The target is an ADP-ribose pyrophosphatase from the bacterium Wenxinia, or possibly one domain of it. Enzymes of this kind split ADP-ribose into AMP and ribose 5-phosphate.

Target sequence: MERKLEPAATSHNRAAFDGAKVALFVGERLVIMRRDDRPDIDYPGLLDFPGGGREGDETPLETVVRETREEVGLRLTEADMVWRRDFVSVSAPGWTVWFYVARLSASAEADIVLGDEGQGWELMTPHSFLSRSDAVPSLQHRLAVWLNGR

The site lay mostly on helical segments of the target: P126, H127, S128, L130 and S131 in one stretch, and P137, Q140, H141, A144, V145 and N148 further along. T125, R132 and S133 sat in loops, and R29 came from a strand. The surface was mixed, with small polar serines, two histidines, a few greasy side chains and positively charged arginines.

The binder was a 94-residue minibinder.

Starting design: SLKYDLSLLSKDQQKVAKKYIKKYKKLFEKHEEEGDEEGSEEEFDKEYSKIFEEMKKEFKKVTTPEDLENAKPVNVEFDGKYTILFGLLFELLR

Structure prediction before any mutation:
Amino acid sequence: MERKLEPAATSHNRAAFDGAKVALFVGERLVIMRRDDRPDIDYPGLLDFPGGGREGDETPLETVVRETREEVGLRLTEADMVWRRDFVSVSAPGWTVWFYVARLSASAEADIVLGDEGQGWELMTPHSFLSRSDAVPSLQHRLAVWLNGR
Amino acid sequence: SLKYDLSLLSKDQQKVAKKYIKKYKKLFEKHEEEGDEEGSEEEFDKEYSKIFEEMKKEFKKVTTPEDLENAKPVNVEFDGKYTILFGLLFELLR
């Protein structure tokens, strides 16, 4: 039985990841996006965080930085990250996804520019996001893991 | 309207869940009435967090190691807009 080591059910194969997301604070509120409401995508119309799929040989940090710039126009660096952790991917079992928490000053709100995808953005407190029935469930889980451990 | 099925919870867990469904329902109704009044989002966040921490402590008293091993999502929706994620709570008790 031969398997590629890249798809992994364990945390030891972290090079095998398929995407990255960020709980991005601008001041005390999270940048929240609304996914496109199309039947051909996962979680149509749900509340989402910046982030997306890996491209090429990107690191998880490179993925989330690129996606955040593309989606909401904000520029993140490693210094902005206050927490990171891998999780088992819901869409691709055997792969991991990375979940970051980042902080920017409240003044960054003025720099937000919605990209080509999604229906819009808003700022939302963490527990308001946890309370929503129209939020992506895996993101609620991962946010709560961070909130519980801080 | 309020939709839920608590049958995956133990009897003791169901008692705790029903208590907190009532508390969350009142919070959600208050938040809907206040709309976008100044400070309402921050107050909601604070109240939600307080209720969540109280609920976590009470569930810990009635949740066995077997319950945690078999925990499944049990969600309660209110008006199709709000949810209470009891399954997520059990993940946090581990």

Its helix 2 lay along the target's 125–131 stretch, its strand 2 paired with target residues S131 and S133, and its helix 4 covered the target around H141 to N148. All structures and outcomes described here were computed, and no experiment has yet checked any of them.

### L to D at position 88

This swap ranked far worse, and the template stayed as it was. L88, on the binder's helix 4, had packed against H141 and A144 of the target. With D there, the model no longer settled on a dependable placement. A likely reason is that a negative charge had replaced a greasy side chain beside the target's A144.

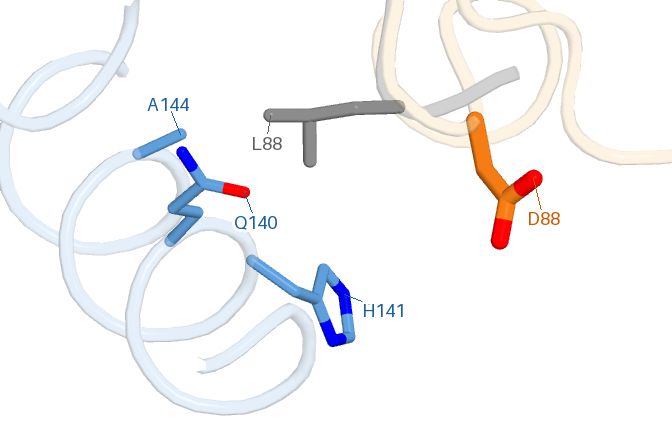
L88D laid onto the earlier design's pose, near target residues Q140, H141 and A144; old side chain gray, new one orange, target residues blue. Throughout, dashed lines are the polar contacts of just the one model drawn; the discussion ignores those that don't recur across predictions.

### D to Q at position 45

The variant was predicted to bind more weakly, so the template was kept. D45, on the binder's helix 2, had hydrogen-bonded to T125 and H127 of the target, including H127's backbone. Q45 appeared in a different pose, touching the target's L147 and hydrogen-bonding to R150. Q is polar but uncharged, so the loss of D's negative charge may have mattered.

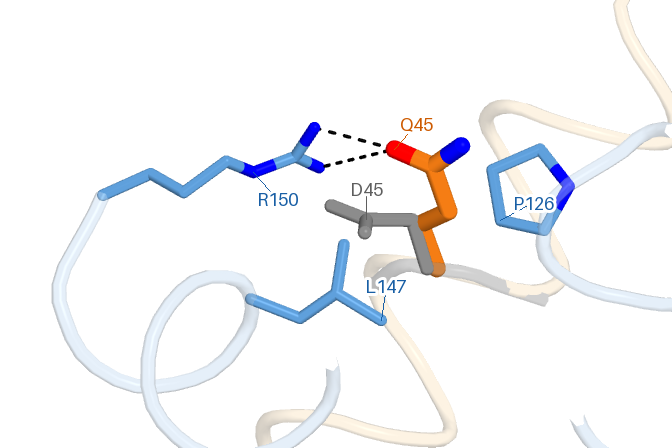
D45Q, with the old binder laid onto the new pose, near target residues P126, L147 and R150.

### E to Y at position 42

This swap was predicted to be badly damaging, and the template did not change. E42 sat on the binder's helix 2 and had no lasting contact with the target in the template. Y42 left the model without a trustworthy pose. Since there was no contact to lose, the contacts don't explain the size of the drop.

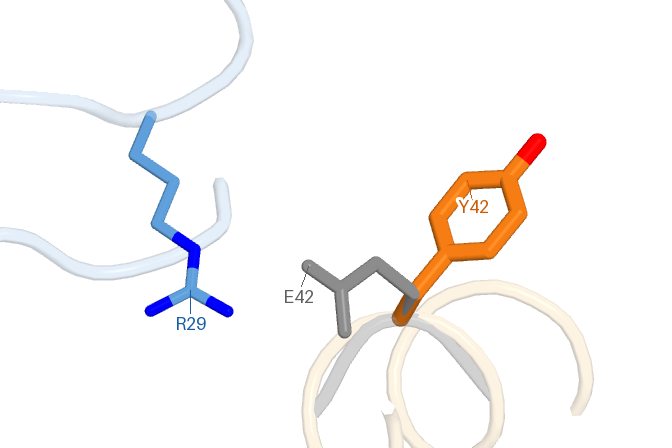
E42Y laid onto the earlier design's pose, near target residue R29.

### E to I at position 41

Here too the variant ranked far worse, and it was not carried forward. E41, on the binder's helix 2, had only grazed the target's T125 and S128. With I in its place, the predicted complex lost its clear arrangement. I is greasy and uncharged, which probably suited these polar neighbors poorly.

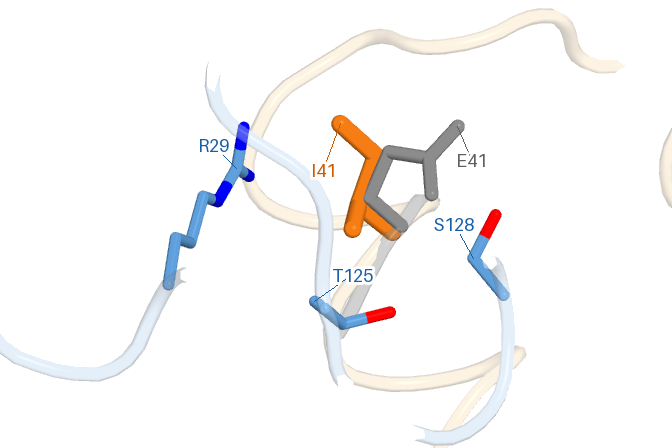
E41I laid onto the earlier design's pose, near target residues R29, T125 and S128.

### L to E at position 88

E at this helix 4 position was predicted to be severely harmful, and the template still carried L88. The packing of L88 on the target's H141 and A144 gave way to a complex the model could not place with confidence. E is longer than D but carries the same charge, so charge again seems the likeliest problem.

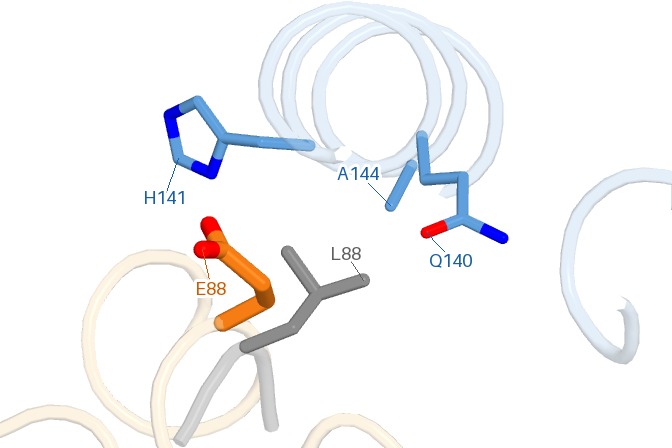
L88E near target residues Q140, H141 and A144.

### L to I at position 88

This variant was predicted to bind better, and I88 became part of the template. The new side chain packed on the same two target residues, H141 and A144, as L88 had. Both side chains are greasy and similar in size. The contacts show that the swap kept the packing, but not why it improved the ranking.

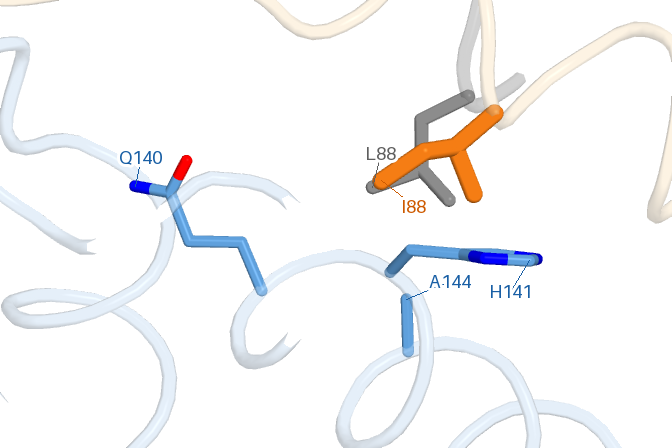
L88I near target residues Q140, H141 and A144.

### F to M at position 44

The swap ranked far worse, so the template, now with I88, was retained. F44 sat on the binder's helix 2 and packed on S128 and S131 of the target. M44 gave no reliable pose. M is also greasy, so the missing aromatic ring is a plausible cause.

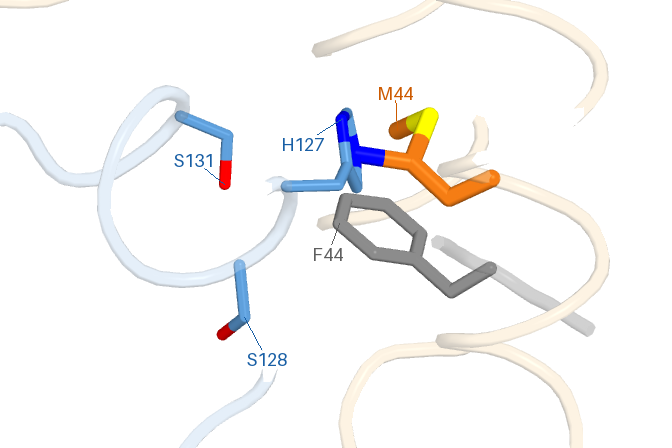
F44M near target residues H127, S128 and S131.

### T to Y at position 83

Y at position 83 was predicted to be very harmful, and T83 stayed. This residue lay on the binder's strand 2, where its backbone paired with the backbone of the target's S131 and its side chain packed on S133. The variant had no well-defined placement. The much bulkier Y side chain may not have fitted beside the paired strand.

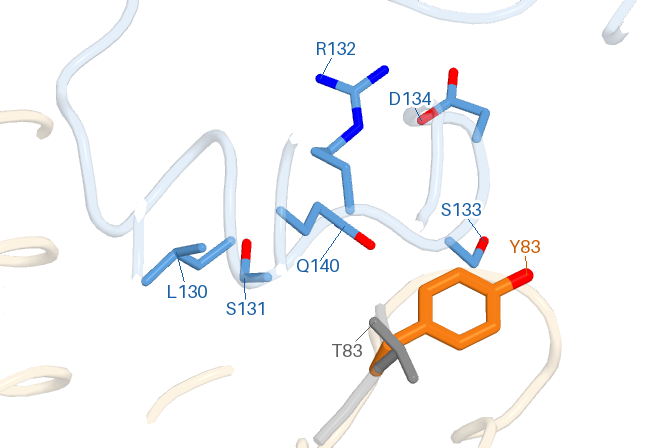
T83Y laid onto the earlier design's pose, near target residues L130, S131, R132, S133, D134 and Q140.

### D to S at position 45

This variant was predicted to bind much more weakly, and D45 remained in the template. D45 had hydrogen-bonded to the target's T125 and H127 and packed on both. S45 yielded no pose worth relying on. S is smaller and uncharged; as with Q, the missing negative charge is a possible reason.

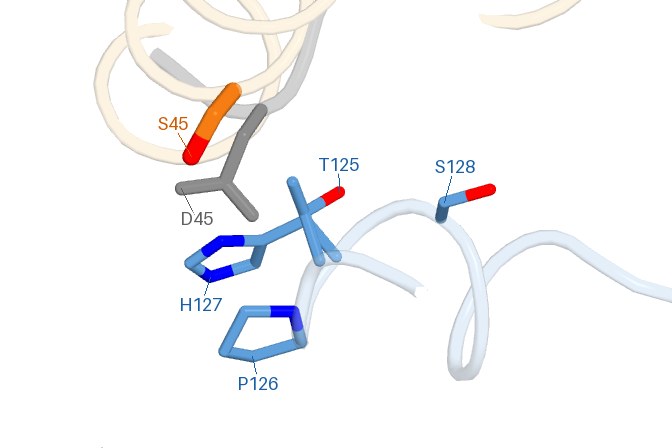
D45S laid onto the earlier design's pose, near target residues T125, P126, H127 and S128.

### D to F at position 45

F45 ranked far worse, and the template was unchanged. The swap put a large greasy ring on helix 2 of the binder where D45 had hydrogen-bonded to T125 and H127 of the target. The model found no convincing arrangement for it. F can't replace D's charge or its side-chain hydrogen bonds, which probably counted against it.

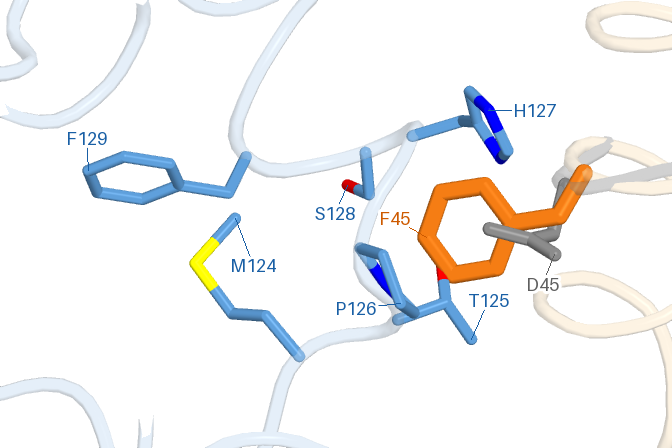
D45F laid onto the earlier design's pose, near target residues M124, T125, P126, H127, S128 and F129.

### G to A at position 80

Even this small swap was predicted to be highly damaging, and G80 was kept. G80 sat in the loop leading into the binder's strand 2, and its backbone hydrogen-bonded to the target's S133. With A80, confidence in the pose disappeared. A adds only a methyl group, so there may have been little spare room, though the contacts don't settle the point.

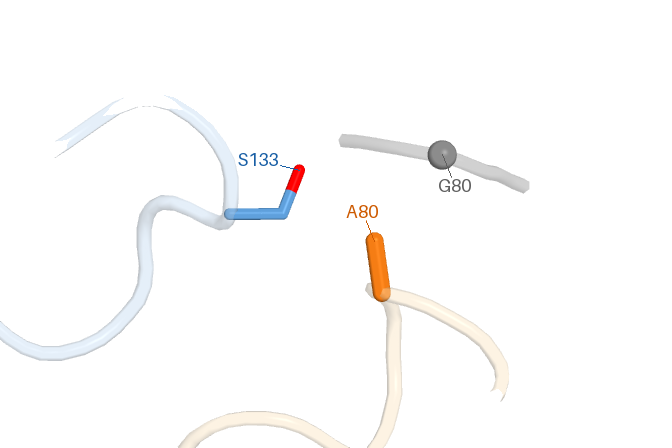
G80A laid onto the earlier design's pose, near target residue S133.

### L to N at position 85

The swap was predicted to be strongly advantageous, and N85 joined I88 in the template. L85, on the binder's strand 2, had packed on the target's Q140. N85 made no lasting contact with the target at all. The gain therefore came despite a lost contact, and nothing at the interface explains it.

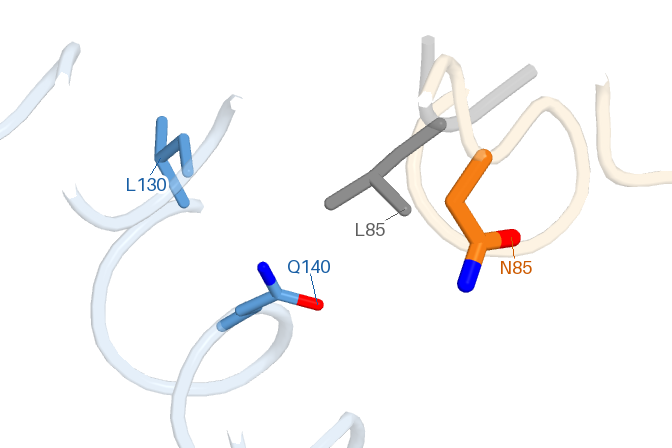
L85N near target residues L130 and Q140.

### E to K at position 41

K at position 41 ranked far worse and was not adopted. In the updated template, E41 on the binder's helix 2 packed on the target's R29. The K variant had no pose the model could support. Turning a negative side chain positive next to an arginine probably set up repulsion.

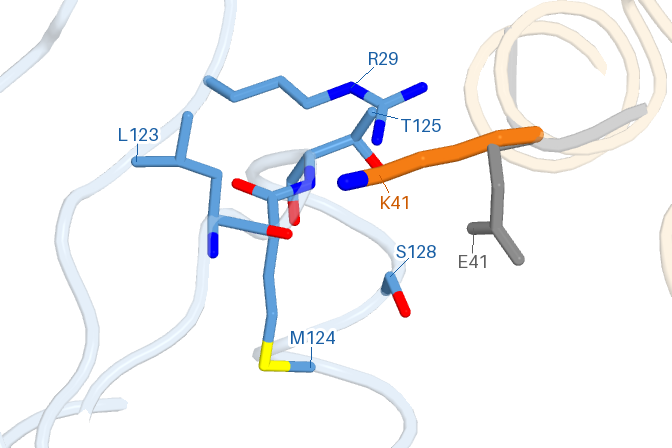
E41K laid onto the earlier design's pose, near target residues R29, L123, M124, T125 and S128.

### Y to R at position 48

This variant was predicted to bind far worse, leaving the template as it was. Y48, on the binder's helix 2, had packed on H127, L130 and S131 of the target. R48 came with a different pose, in which it hydrogen-bonded to the backbone of the target's S131 and lay against R132. Those two positive charges so close together were probably unfavorable.

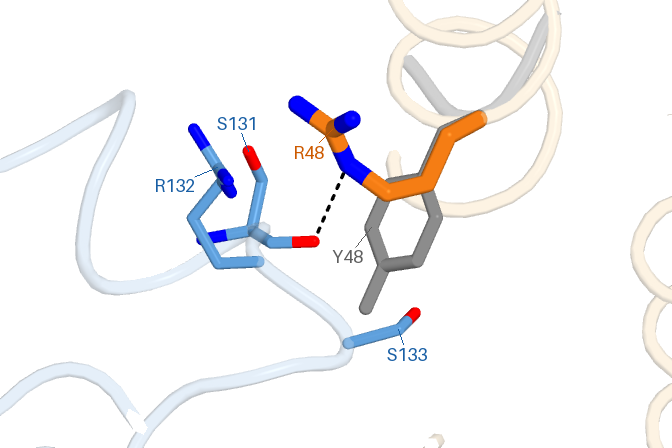
Y48R, with the old binder laid onto the new pose, near target residues S131, R132 and S133.

### Y to H at position 82

H82 was predicted to be greatly damaging, and Y82 stayed. On the binder's strand 2, both the old and new side chains packed on the target's S131. Elsewhere, the binder's E42 lost a salt bridge with the target's R29, and E77 lost its packing on S133. The local contact survived, so it doesn't account for the drop; the other losses may be part of it.

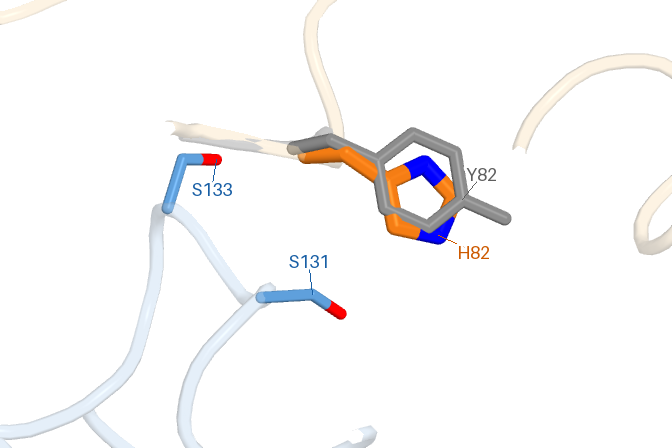
Y82H near target residues S131 and S133.

### Y to N at position 48

N48 ranked worse, and the template kept Y48. The new side chain still packed on the target's H127 and hydrogen-bonded to that residue's backbone and to S131, but contact with L130 was gone. The binder's F44 also lost its packing on S131, and D45 lost a hydrogen bond to H127. The new hydrogen bonds apparently did not make up for the lost aromatic ring.

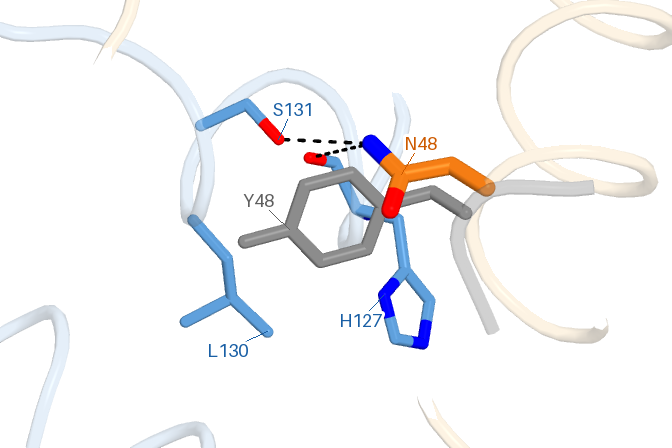
Y48N near target residues H127, L130 and S131.

### F to I at position 28

The variant was predicted to bind much more weakly, so F28 was kept. F28, on the binder's helix 1, had packed on the target's S131. I28 made no lasting contact there. I is greasy too, but smaller and without a ring, which may be why it fell short.

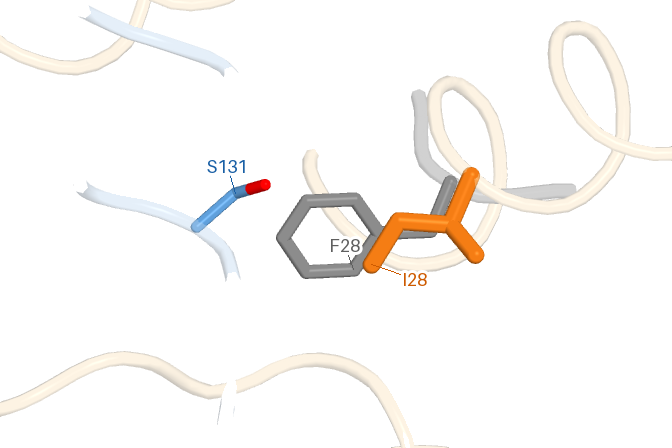
F28I near target residue S131.

### T to Q at position 83

This swap was predicted to be tolerated, ranking about level with the template, which kept T83. The backbone pairing with the target's S131 remained. Q83 packed on R132 as well as S133, and hydrogen-bonded to Q140 and to the backbone of R132; the binder's K81 also came to pack on R132. These extra contacts brought no clear predicted gain.

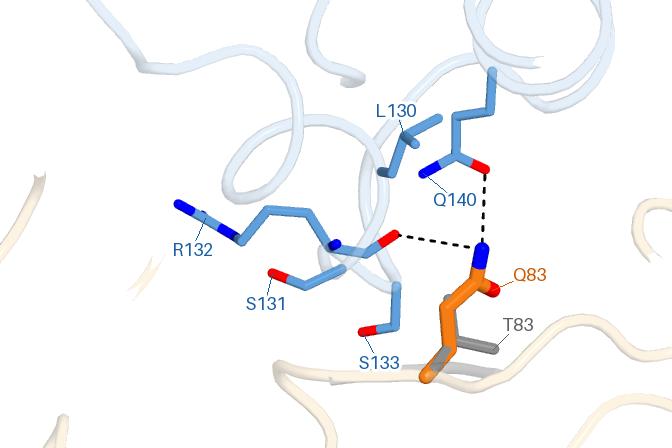
T83Q near target residues L130, S131, R132, S133 and Q140.

### The resulting design

The best design carried two swaps, L to I at position 88 and L to N at position 85. It ranked far better than the starting design, and its interface was predicted with confidence.

Final design: SLKYDLSLLSKDQQKVAKKYIKKYKKLFEKHEEEGDEEGSEEEFDKEYSKIFEEMKKEFKKVTTPEDLENAKPVNVEFDGKYTINFGILFELLR

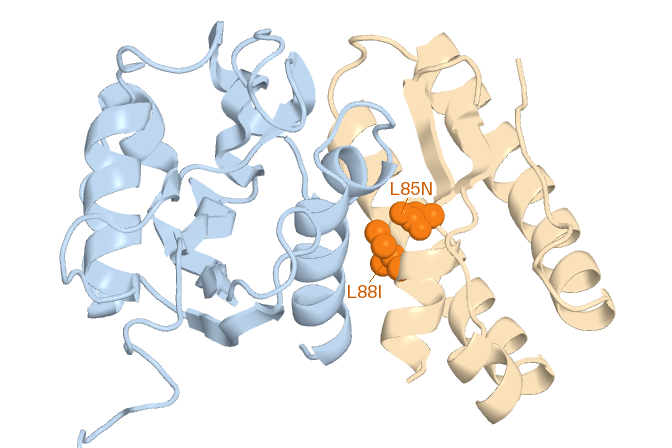
The whole final complex, with the target pale blue, the binder pale orange and the side chains that differ from the start shown as orange spheres.

### What this target wants from a binder

The predictions favored a helix laid along the target's 125–131 stretch with aromatic side chains facing it. F44 and Y48 on the binder's helix 2, and F28 on helix 1, all met S131, and no replacement tried at these positions held up. At position 48, neither a positive charge nor a small polar side chain made up for the ring.

The same helix needed negative charge. D45 hydrogen-bonded to the target's T125 and H127, and Q, S and F all ranked worse there. Near the target's R29, E41 and E42 were also best left alone: neither I nor K worked at 41, nor Y at 42, though the reason at 42 is unclear.

Strand 2 was anchored largely through its backbone, to S131 and S133 of the target. There the predictions favored keeping G80 and Y82, while position 83 accepted T or Q but not the bulkier Y. At position 85, N was strongly preferred to L without touching the target, so a lost contact need not mean a worse design.

On helix 4, position 88 called for a greasy side chain against the target's H141, with I favored over L and both acidic residues strongly disfavored. L92, which packed on A144, V145 and N148, was never varied, nor was K56, which hydrogen-bonded to N148. Keeping both is the cautious choice, but their importance remains untested even in the model.